Client: The target is a MarR family winged helix-turn-helix transcriptional regulator from Rubrobacteraceae, with this sequence: MKGERTSGGPSGLAYAMRDHSAAVMRLMASLAKRMGLEVSELAALEHVQSGGPMTLGRLARRLSMSAGAVTTLVDRLQAKGYVERRPNPDDRRSSLVAERDGGVEETLRHLGPFIREMREIEARFTEEEREVVLRYLRAVTEATHRHATQGSDPPEGLAIIRESS

The starting design is a 74-residue minibinder: SRKKDLLEVFDDVEEAADIFEDAVLEGAPEEEIQKAMNYLINVLKENLKHVDDGYAQAQIIKIYVDEPIAIYLQ

Predicted complex (target, then binder):
């Protein structure tokens, strides 16, 4: 259904961002299936690939998972050949999780066409249009980071799910 | 019944989320929006039974319940 936005209702931008988040999650689920991974395993791998070697504790915080759950998940990734543990020179009580050679190539094999299409889409916009989009995305990202570091409120979705039973 | 795979879960939940989102964006009466929200929550409850991966479960709740409802309540 196609409708005109009235003032006073939520903007189409907010729901467009939700739709994009849903599409990204669906892409992640599809990639995980093709790679023989659980979604959590692919998410962990992508964090290590983008952020470099990190402790299990940092990875657990990034994924919002318990330390035990992340240990199990990293064990499975290591068994599948995607990551390895290395000694942590700064803290002997911990190790660093690092990607192994070949992990990035596997990910790029599946994502390369998507990345190329994203660049083609970006090229269809003028420089001025891209600047406006960039300002919006930076502002939303900054606000999201602030709420992620401020908040200790329980997840609203979980509360709504439990109470509406 | 049989266990759904994750992509089937996405199909079903996305359909319910689209109904809710469309109602909100079209400015439907509050009663209609509430009905769509309750339907989405129920569809989600049934589908999350098929999702074993806790990370995936949390992301689905965030994307399809927390975000669209927060947008509506603003």
């Amino acid at each position: 259904m196609k409708g005109e936005r009235t003032s006073g209702g939520p903007s189409g931008l907010a729901y467009a961002m939700r739709d994009h988040s849903a599409a990204v999650m669906r892409l992640m689920a599809s990639l995980a299936k093709r790679m023989g991974l659980e979604v959590s395993e692919l998410a962990a791998l992508e964090h290590v690939q983008s952020g470099g070697p990190m402790t299990l504790g940092r990875l657990a915080r990034r994924l919002s998972m318990s330390a035990g759950a992340v240990t199990t998940l990293v064990d499975r990734l290591q068994a599948k050949g995607y990551v390895e543990r290395r000694p942590n020179p700064d803290d002997r009580r911990s190790s660093l999780v690092a990607e192994r050679d070949g992990g990035v190539e596997e990910t790029l094999r599946h994502l390369g066409p998507f990345i190329r299409e994203m660049r083609e889409i970006e090229a269809r916009f003028t420089e001025e249009e891209r600047e406006v989009v960039l300002r919006y995305l930076r502002a939303v990202t900054e606000a999201t980071h602030r709420h992620a570091t401020q908040g200790s409120d329980p997840p609203e979705g979980l509360a709504i799910i439990r109470e509406s039973s | 019944s049989r266990k759904k795979d994750l992509l089937e879960v996405f199909d079903d939940v996305e359909e319910a989320a689209d109904i809710f989102e469309d109602a909100v964006l079209e400015g439907a009466p509050e009663e209609e929006i509430q009905k769509a929200m309750n339907y989405l929550i129920n569809v989600l409850k049934e589908n999350l039974k098929h999702v074993d991966d806790g990370y995936a479960q949390a992301q689905i709740i965030k994307i399809y319940v927390d975000e669209p409802i927060a947008i509506y309540l603003q």

How does it sit on the target?

Consultant: Binder helix 1 lays Leu6, Leu7 and Phe10 against the target helix around Ala29, while binder Asp5 and Asp11 form salt bridges with target Lys33 and Arg26. Helix 2 meets the target's C-terminal stretch, near Ile161. Binder Asp53, in a loop, and Tyr55 sit at target Val39 and Ser40, and helix 3 continues along the target from Met25 to Ala14. All structures and binding effects here are computed rather than measured, with a model's score for the interface deciding each comparison.

Client: We call the best design so far the parent sequence and compare each step with it. What does p.Glu67Gln do?

Consultant: Predicted binding is essentially unchanged. Either side chain on helix 3 rests against target Arg18. Glutamine keeps glutamate's shape without its charge, so the charge seems to add little here. The parent sequence stays.

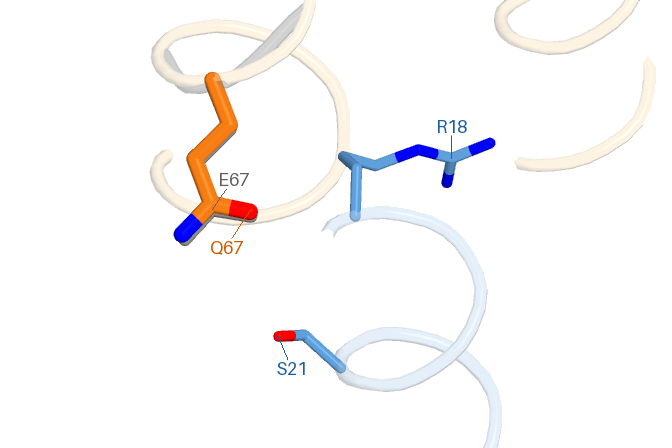
The p.Glu67Gln site, with the old side chain in gray, the new one in orange, and target Arg18 and Ser21 in blue. Each close-up shows one of several predicted models, with close polar atoms joined by dashes; some don't hold up in repeat predictions, and the text doesn't count them.

Client: How about p.Leu25Glu?

Consultant: It is level with the parent sequence by the score, and is not kept. Leucine on helix 1 touches target Arg5 and Tyr15. Glutamate preserves both contacts and adds a salt bridge to Arg5, which may only repay the cost of replacing a hydrophobic side chain with a charged one.

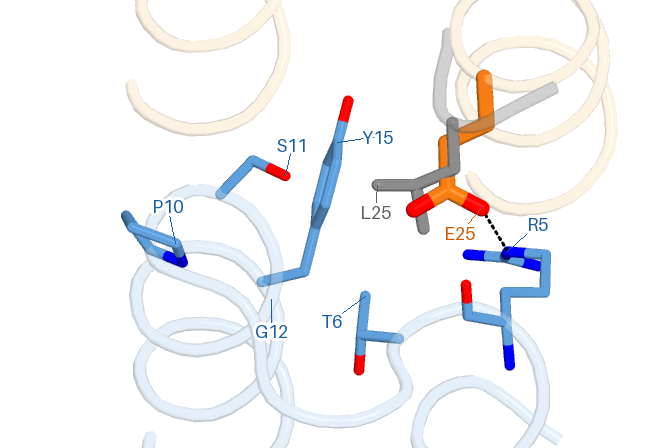
The p.Leu25Glu site, with target residues including Arg5 and Tyr15.

Client: And p.Tyr55Leu?

Consultant: Predicted binding is weaker, so tyrosine stays. Its ring, early in helix 3, lies against target Val39, Ser40, Ala43 and Leu63. The leucine variant cannot be placed reliably, so its contacts are unknown. A smaller, branched side chain plausibly covers this largely nonpolar patch less well.

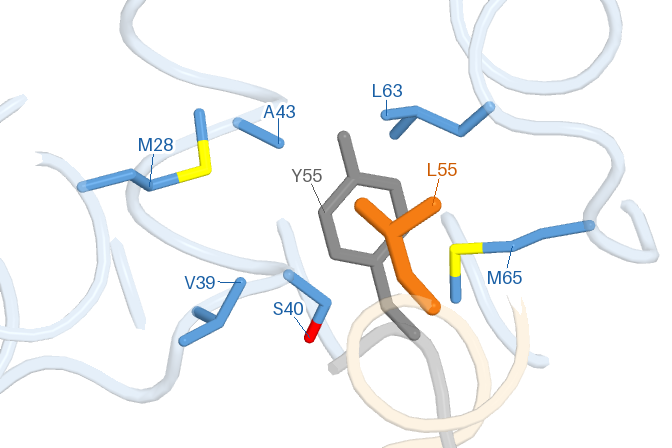
Mutation p.Tyr55Leu among target Val39, Ser40, Ala43 and Leu63.

Client: What comes of p.Phe10Tyr + p.Asp53Gly?

Consultant: The pair is inferior by the score and is dropped. Binder Tyr10 keeps phenylalanine's contacts with target Met25, Arg26 and Ala29, and adds a backbone hydrogen bond to Arg26. Binder Gly53, however, loses aspartate's hydrogen bonds to target Val39 and Ser40. New salt bridges from helix 1 to target Lys2 and Arg5 apparently do not compensate. I suspect the lost loop anchor, but this step does not separate the mutations.

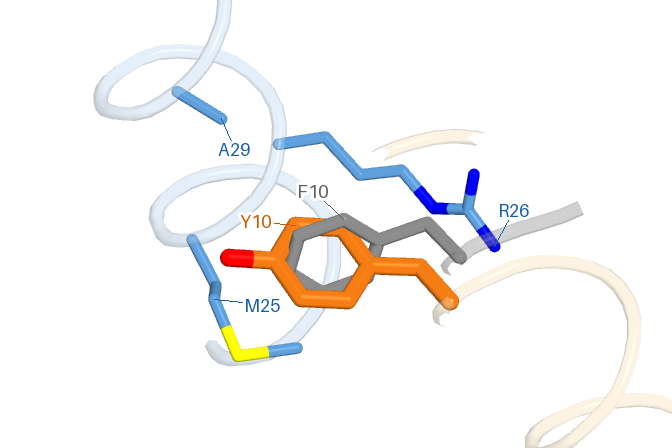
Mutation p.Phe10Tyr beside target Met25, Arg26 and Ala29.

Client: What about p.Glu14Tyr?

Consultant: Predicted binding holds steady, and the parent sequence stands. This helix 1 position trades a salt bridge with target Arg26 for a hydrogen bond to target Asp19, and binder Glu21 no longer sits close to that same aspartate. The gains and losses may roughly cancel.

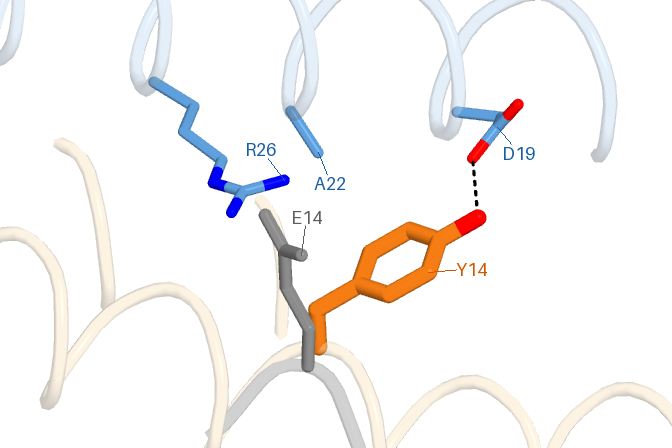
The p.Glu14Tyr site with target Asp19, Ala22 and Arg26.

Client: How does p.Glu21Ile + p.Ile69Ala fare?

Consultant: It is comparable by the score, so neither mutation is kept. Binder Ile21 still touches target Tyr15, but sheds both glutamate's salt bridge to target Arg18 and its repulsion from Asp19. On helix 3, Ile69 only grazes target Ile160, whereas Ala69 meets target Pro155. The whole binder also shifts, which makes the individual effects hard to read.

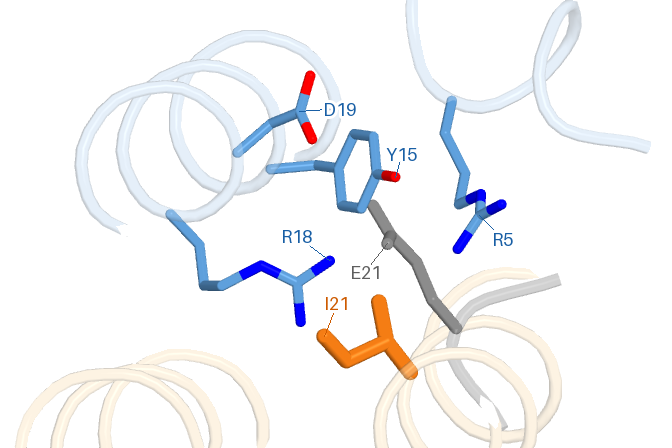
Mutation p.Glu21Ile near target Arg5, Tyr15, Arg18 and Asp19.

Client: What does p.Lys45His change?

Consultant: Very little in predicted binding, and lysine stays. Histidine on helix 2 still lies against target Ile161 and Ser164 but lacks lysine's hydrogen bond to the Ser164 backbone, suggesting that this bond is dispensable.

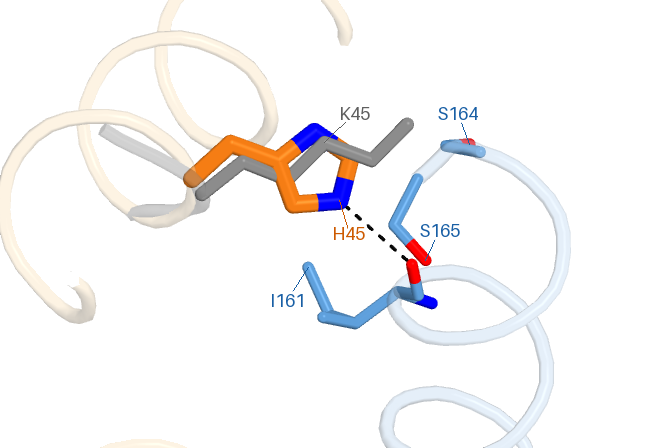
The p.Lys45His site beside target Ile161, Ser164 and Ser165.

Client: And p.Ile61Tyr + p.Pro68Arg?

Consultant: Predicted binding is weaker, and the pair is set aside. Both lie in helix 3, where Ile61 touches target Leu158, and Pro68 meets target Arg18 and hydrogen-bonds through its backbone to target Tyr15. No dependable arrangement emerges for the variant. Tyrosine may be too bulky, or arginine may be repelled by Arg18, but neither can be singled out.

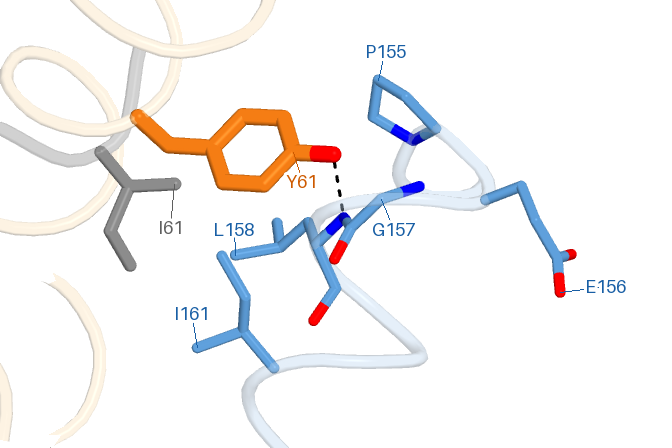
Mutation p.Ile61Tyr with target Pro155 through Leu158 and Ile161.

Client: What happens with p.Tyr64Trp + p.Ile69Glu?

Consultant: The result is about even by the score, leaving the parent sequence in place. Binder Trp64 keeps tyrosine's contact with target Ala22 and also reaches Arg18. Binder Glu69 settles against target Pro154, Pro155 and Leu158. Meanwhile, helix 2 loses its contact with target Ile160 and its hydrogen bond to Ser164, so the interface seems to be rearranged without net benefit.

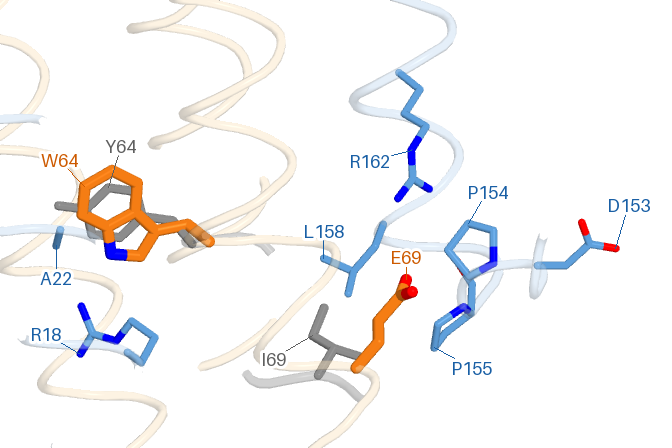
Mutations p.Tyr64Trp + p.Ile69Glu, with the old binder laid onto the new pose, near target Arg18, Ala22, Pro154, Pro155 and Leu158.

Client: How about p.Leu25Met + p.Asp53Gln?

Consultant: This variant is inferior by the score and is not carried forward. Its position on the target is uncertain. In the parent sequence, Leu25 touches target Arg5 and Tyr15, and Asp53 hydrogen-bonds to the target backbone at Val39 and Ser40. A short carboxylate suits backbone NH groups, and the longer, neutral glutamine might miss them, though methionine could also contribute.

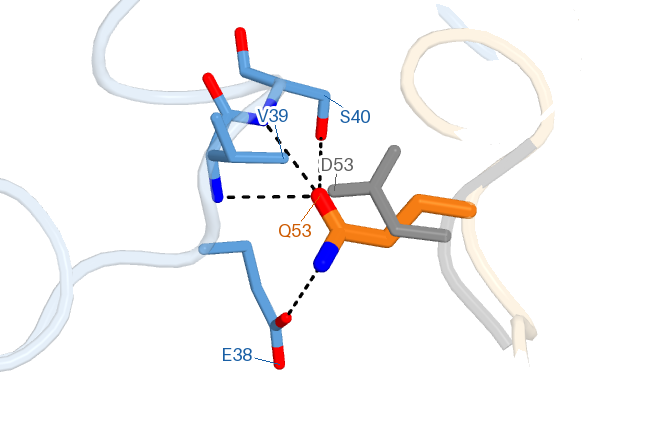
Mutation p.Asp53Gln beside target Glu38, Val39 and Ser40.

Client: What does p.Asp66Asn do?

Consultant: Predicted binding is much the same, so aspartate remains. On helix 3, it hydrogen-bonds to the backbone of target Gly157. Asparagine touches that glycine and bonds to the neighboring Leu158 backbone instead, while binder Lys45 loses its bond to target Ser164. Either small polar residue appears acceptable.

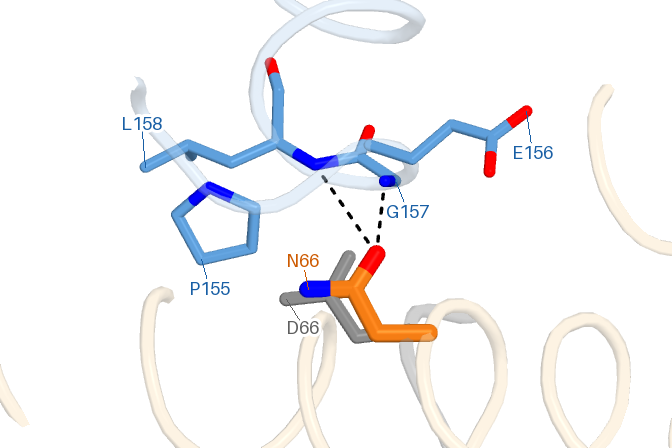
The p.Asp66Asn site with target Pro155 through Leu158.

Client: And p.Glu21Arg?

Consultant: Predicted binding is stronger, and this becomes the parent sequence. Glutamate pairs with target Arg18 while sitting near the like charge of Asp19. Arginine reverses that, pairing with Asp19 while sitting near Arg18, and it still touches target Tyr15. Its long side chain may satisfy the aspartate while keeping the repulsion tolerable. That would fit the lack of gain in the step with uncharged isoleucine here, although the contacts alone do not show why one pairing is preferred.

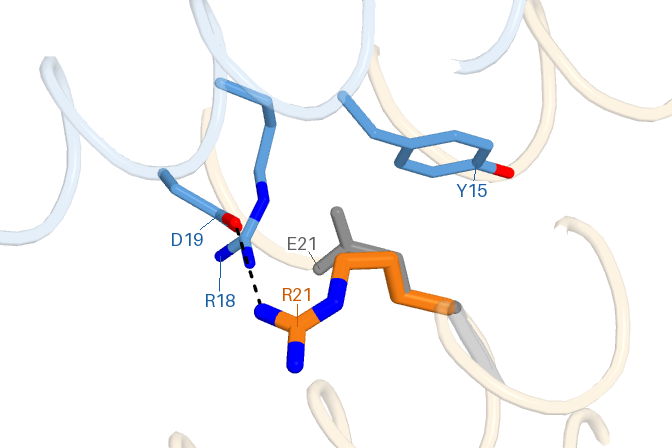
Mutation p.Glu21Arg with target Tyr15, Arg18 and Asp19.

Client: On that parent sequence, what does p.Asp5Met do?

Consultant: Predicted binding is far weaker, so aspartate is retained. From a loop near the binder's N-terminus, it forms a salt bridge with target Lys33. Methionine cannot supply that charge, and the variant has no trustworthy placement. I infer that the bridge helps hold this end of the binder, though aspartate may also stabilize the start of helix 1.

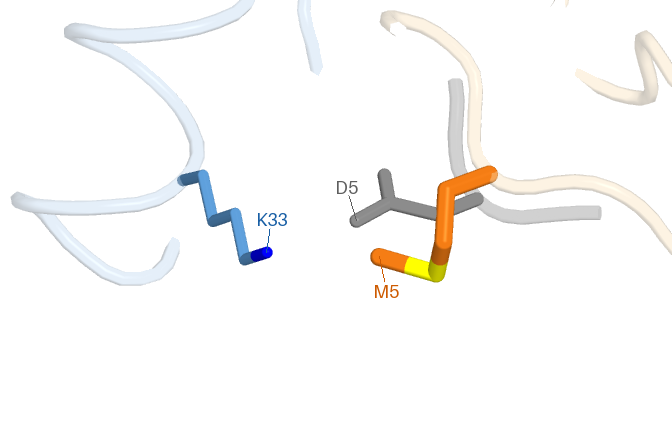
The p.Asp5Met site opposite target Lys33.

Client: What about p.Leu44Val?

Consultant: It is superior by the score and joins p.Glu21Arg in the parent sequence. Leucine on helix 2 only brushes target Ile161, whereas valine sits against it. Elsewhere, binder Tyr55 reaches target Met65, and target Arg18 gains contact with binder Glu67 and a hydrogen bond to the backbone of binder Ile63. The smaller side chain may let the helices settle more closely onto the target.

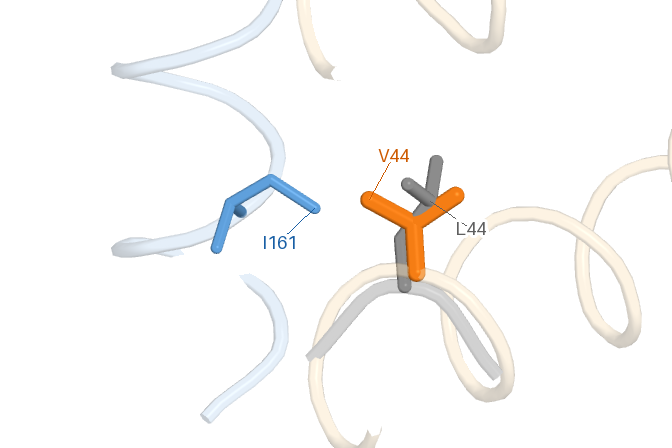
Mutation p.Leu44Val beside target Ile161.

Client: How does p.Phe10Leu + p.Ile61Thr fare?

Consultant: The pair gives stronger predicted binding, and both enter the parent sequence. Binder Leu10 keeps target Met25 and Arg26 but gives up Ala29. Binder Thr61 keeps target Leu158 but gives up Gly157, which isoleucine touches in the preceding design. Those losses do not explain the gain. Smaller side chains may fit more easily, but the credit belongs to the pair.

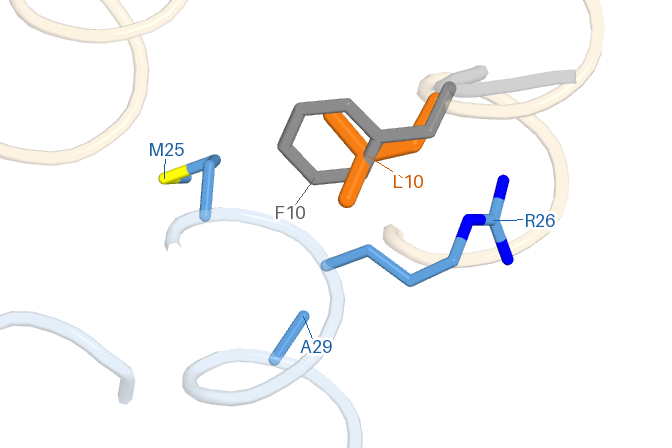
Mutation p.Phe10Leu with target Met25, Arg26 and Ala29.

Client: And p.Asp53Lys + p.Tyr55Asn?

Consultant: That variant is far inferior by the score and is discarded. In the parent sequence, Asp53 hydrogen-bonds to target Ser40, and Tyr55 covers target Val39, Ser40 and Ala43. Lysine might look attractive beside target Glu38, but it cannot accept hydrogen bonds as aspartate does, and asparagine lacks the ring's broad surface. These are plausible causes only, since the variant's binding geometry is unresolved.

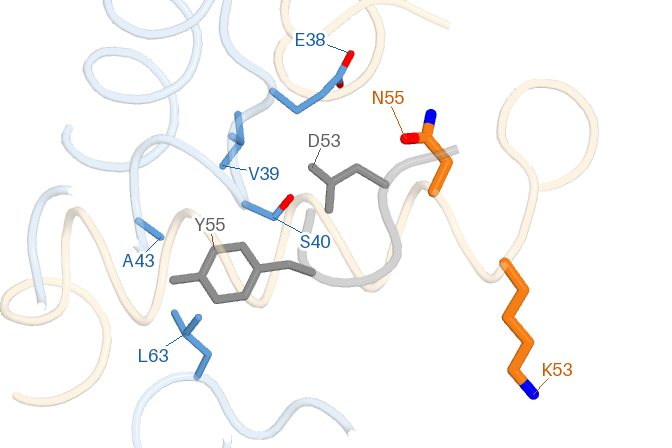
Mutations p.Asp53Lys + p.Tyr55Asn, with the variant laid onto the earlier design's pose, near target Glu38, Val39, Ser40, Ala43 and Leu63.

Client: What comes of p.Ile71Ala?

Consultant: Predicted binding is weaker, so isoleucine stays. Late in helix 3, it spans target Ser11, Ala14 and Tyr15, while alanine reaches only Tyr15. Contacts with target Gly157 and Ile160 also disappear, as does the bond from binder Ile63 to target Arg18. The larger side chain probably helps seat the binder beyond its own patch.

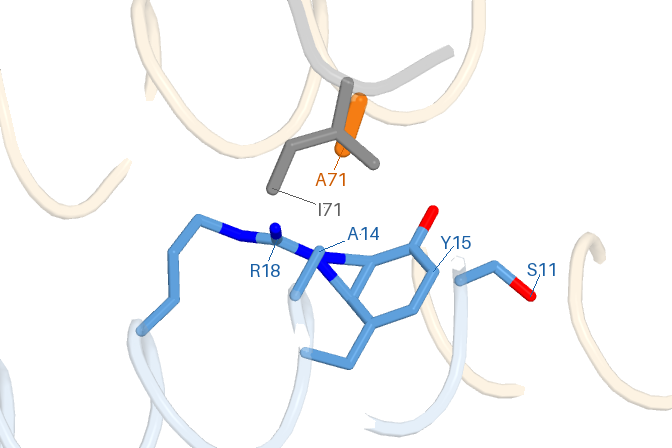
The p.Ile71Ala site with target Ser11, Ala14, Tyr15 and Arg18.

Client: Which design is best overall?

Consultant: The one carrying p.Phe10Leu + p.Glu21Arg + p.Leu44Val + p.Ile61Thr. Its predicted binding is far stronger than the starting design's, and its interface is modeled with confidence. Its sequence is: SRKKDLLEVLDDVEEAADIFRDAVLEGAPEEEIQKAMNYLINVVKENLKHVDDGYAQAQITKIYVDEPIAIYLQ

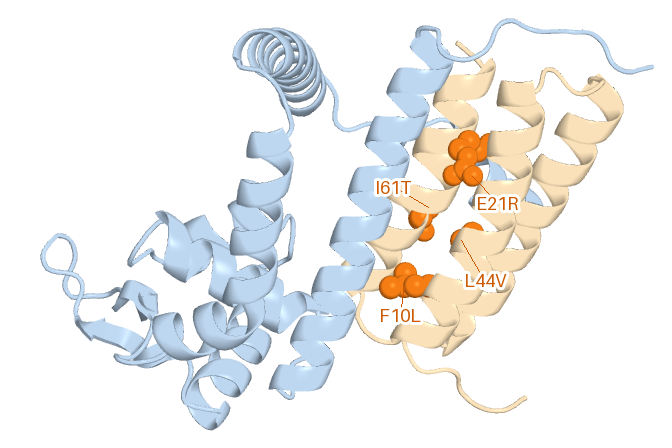
The whole final complex, with the target in pale blue, the binder in pale orange, and side chains that differ from the start as orange spheres.

Client: So what does this target want from a binder?

Consultant: The predictions favor keeping binder Asp5 opposite target Lys33, the aromatic Tyr55 over target Val39 to Ala43, and a sizable hydrophobic residue such as Ile71 against target Ala14 and Tyr15. Single mutations support each of these. Binder Asp53 at target Ser40 also looks valuable, since every variant replacing it is inferior by the score, though each carries a second mutation.

They also favor arginine at binder position 21, paired with target Asp19, and the compact valine at 44, against target Ile161. Binder Leu10 and Thr61 are favored together. The mutations at binder positions 14, 45, 66 and 67, and glutamate at 25, make little difference, so an added salt bridge is no guarantee of a gain.

By these predictions, avoid replacing the acid at binder position 5 with a hydrophobic residue, shrinking the side chains at 55 or 71, or combining a bulky ring at 61 with arginine at 68.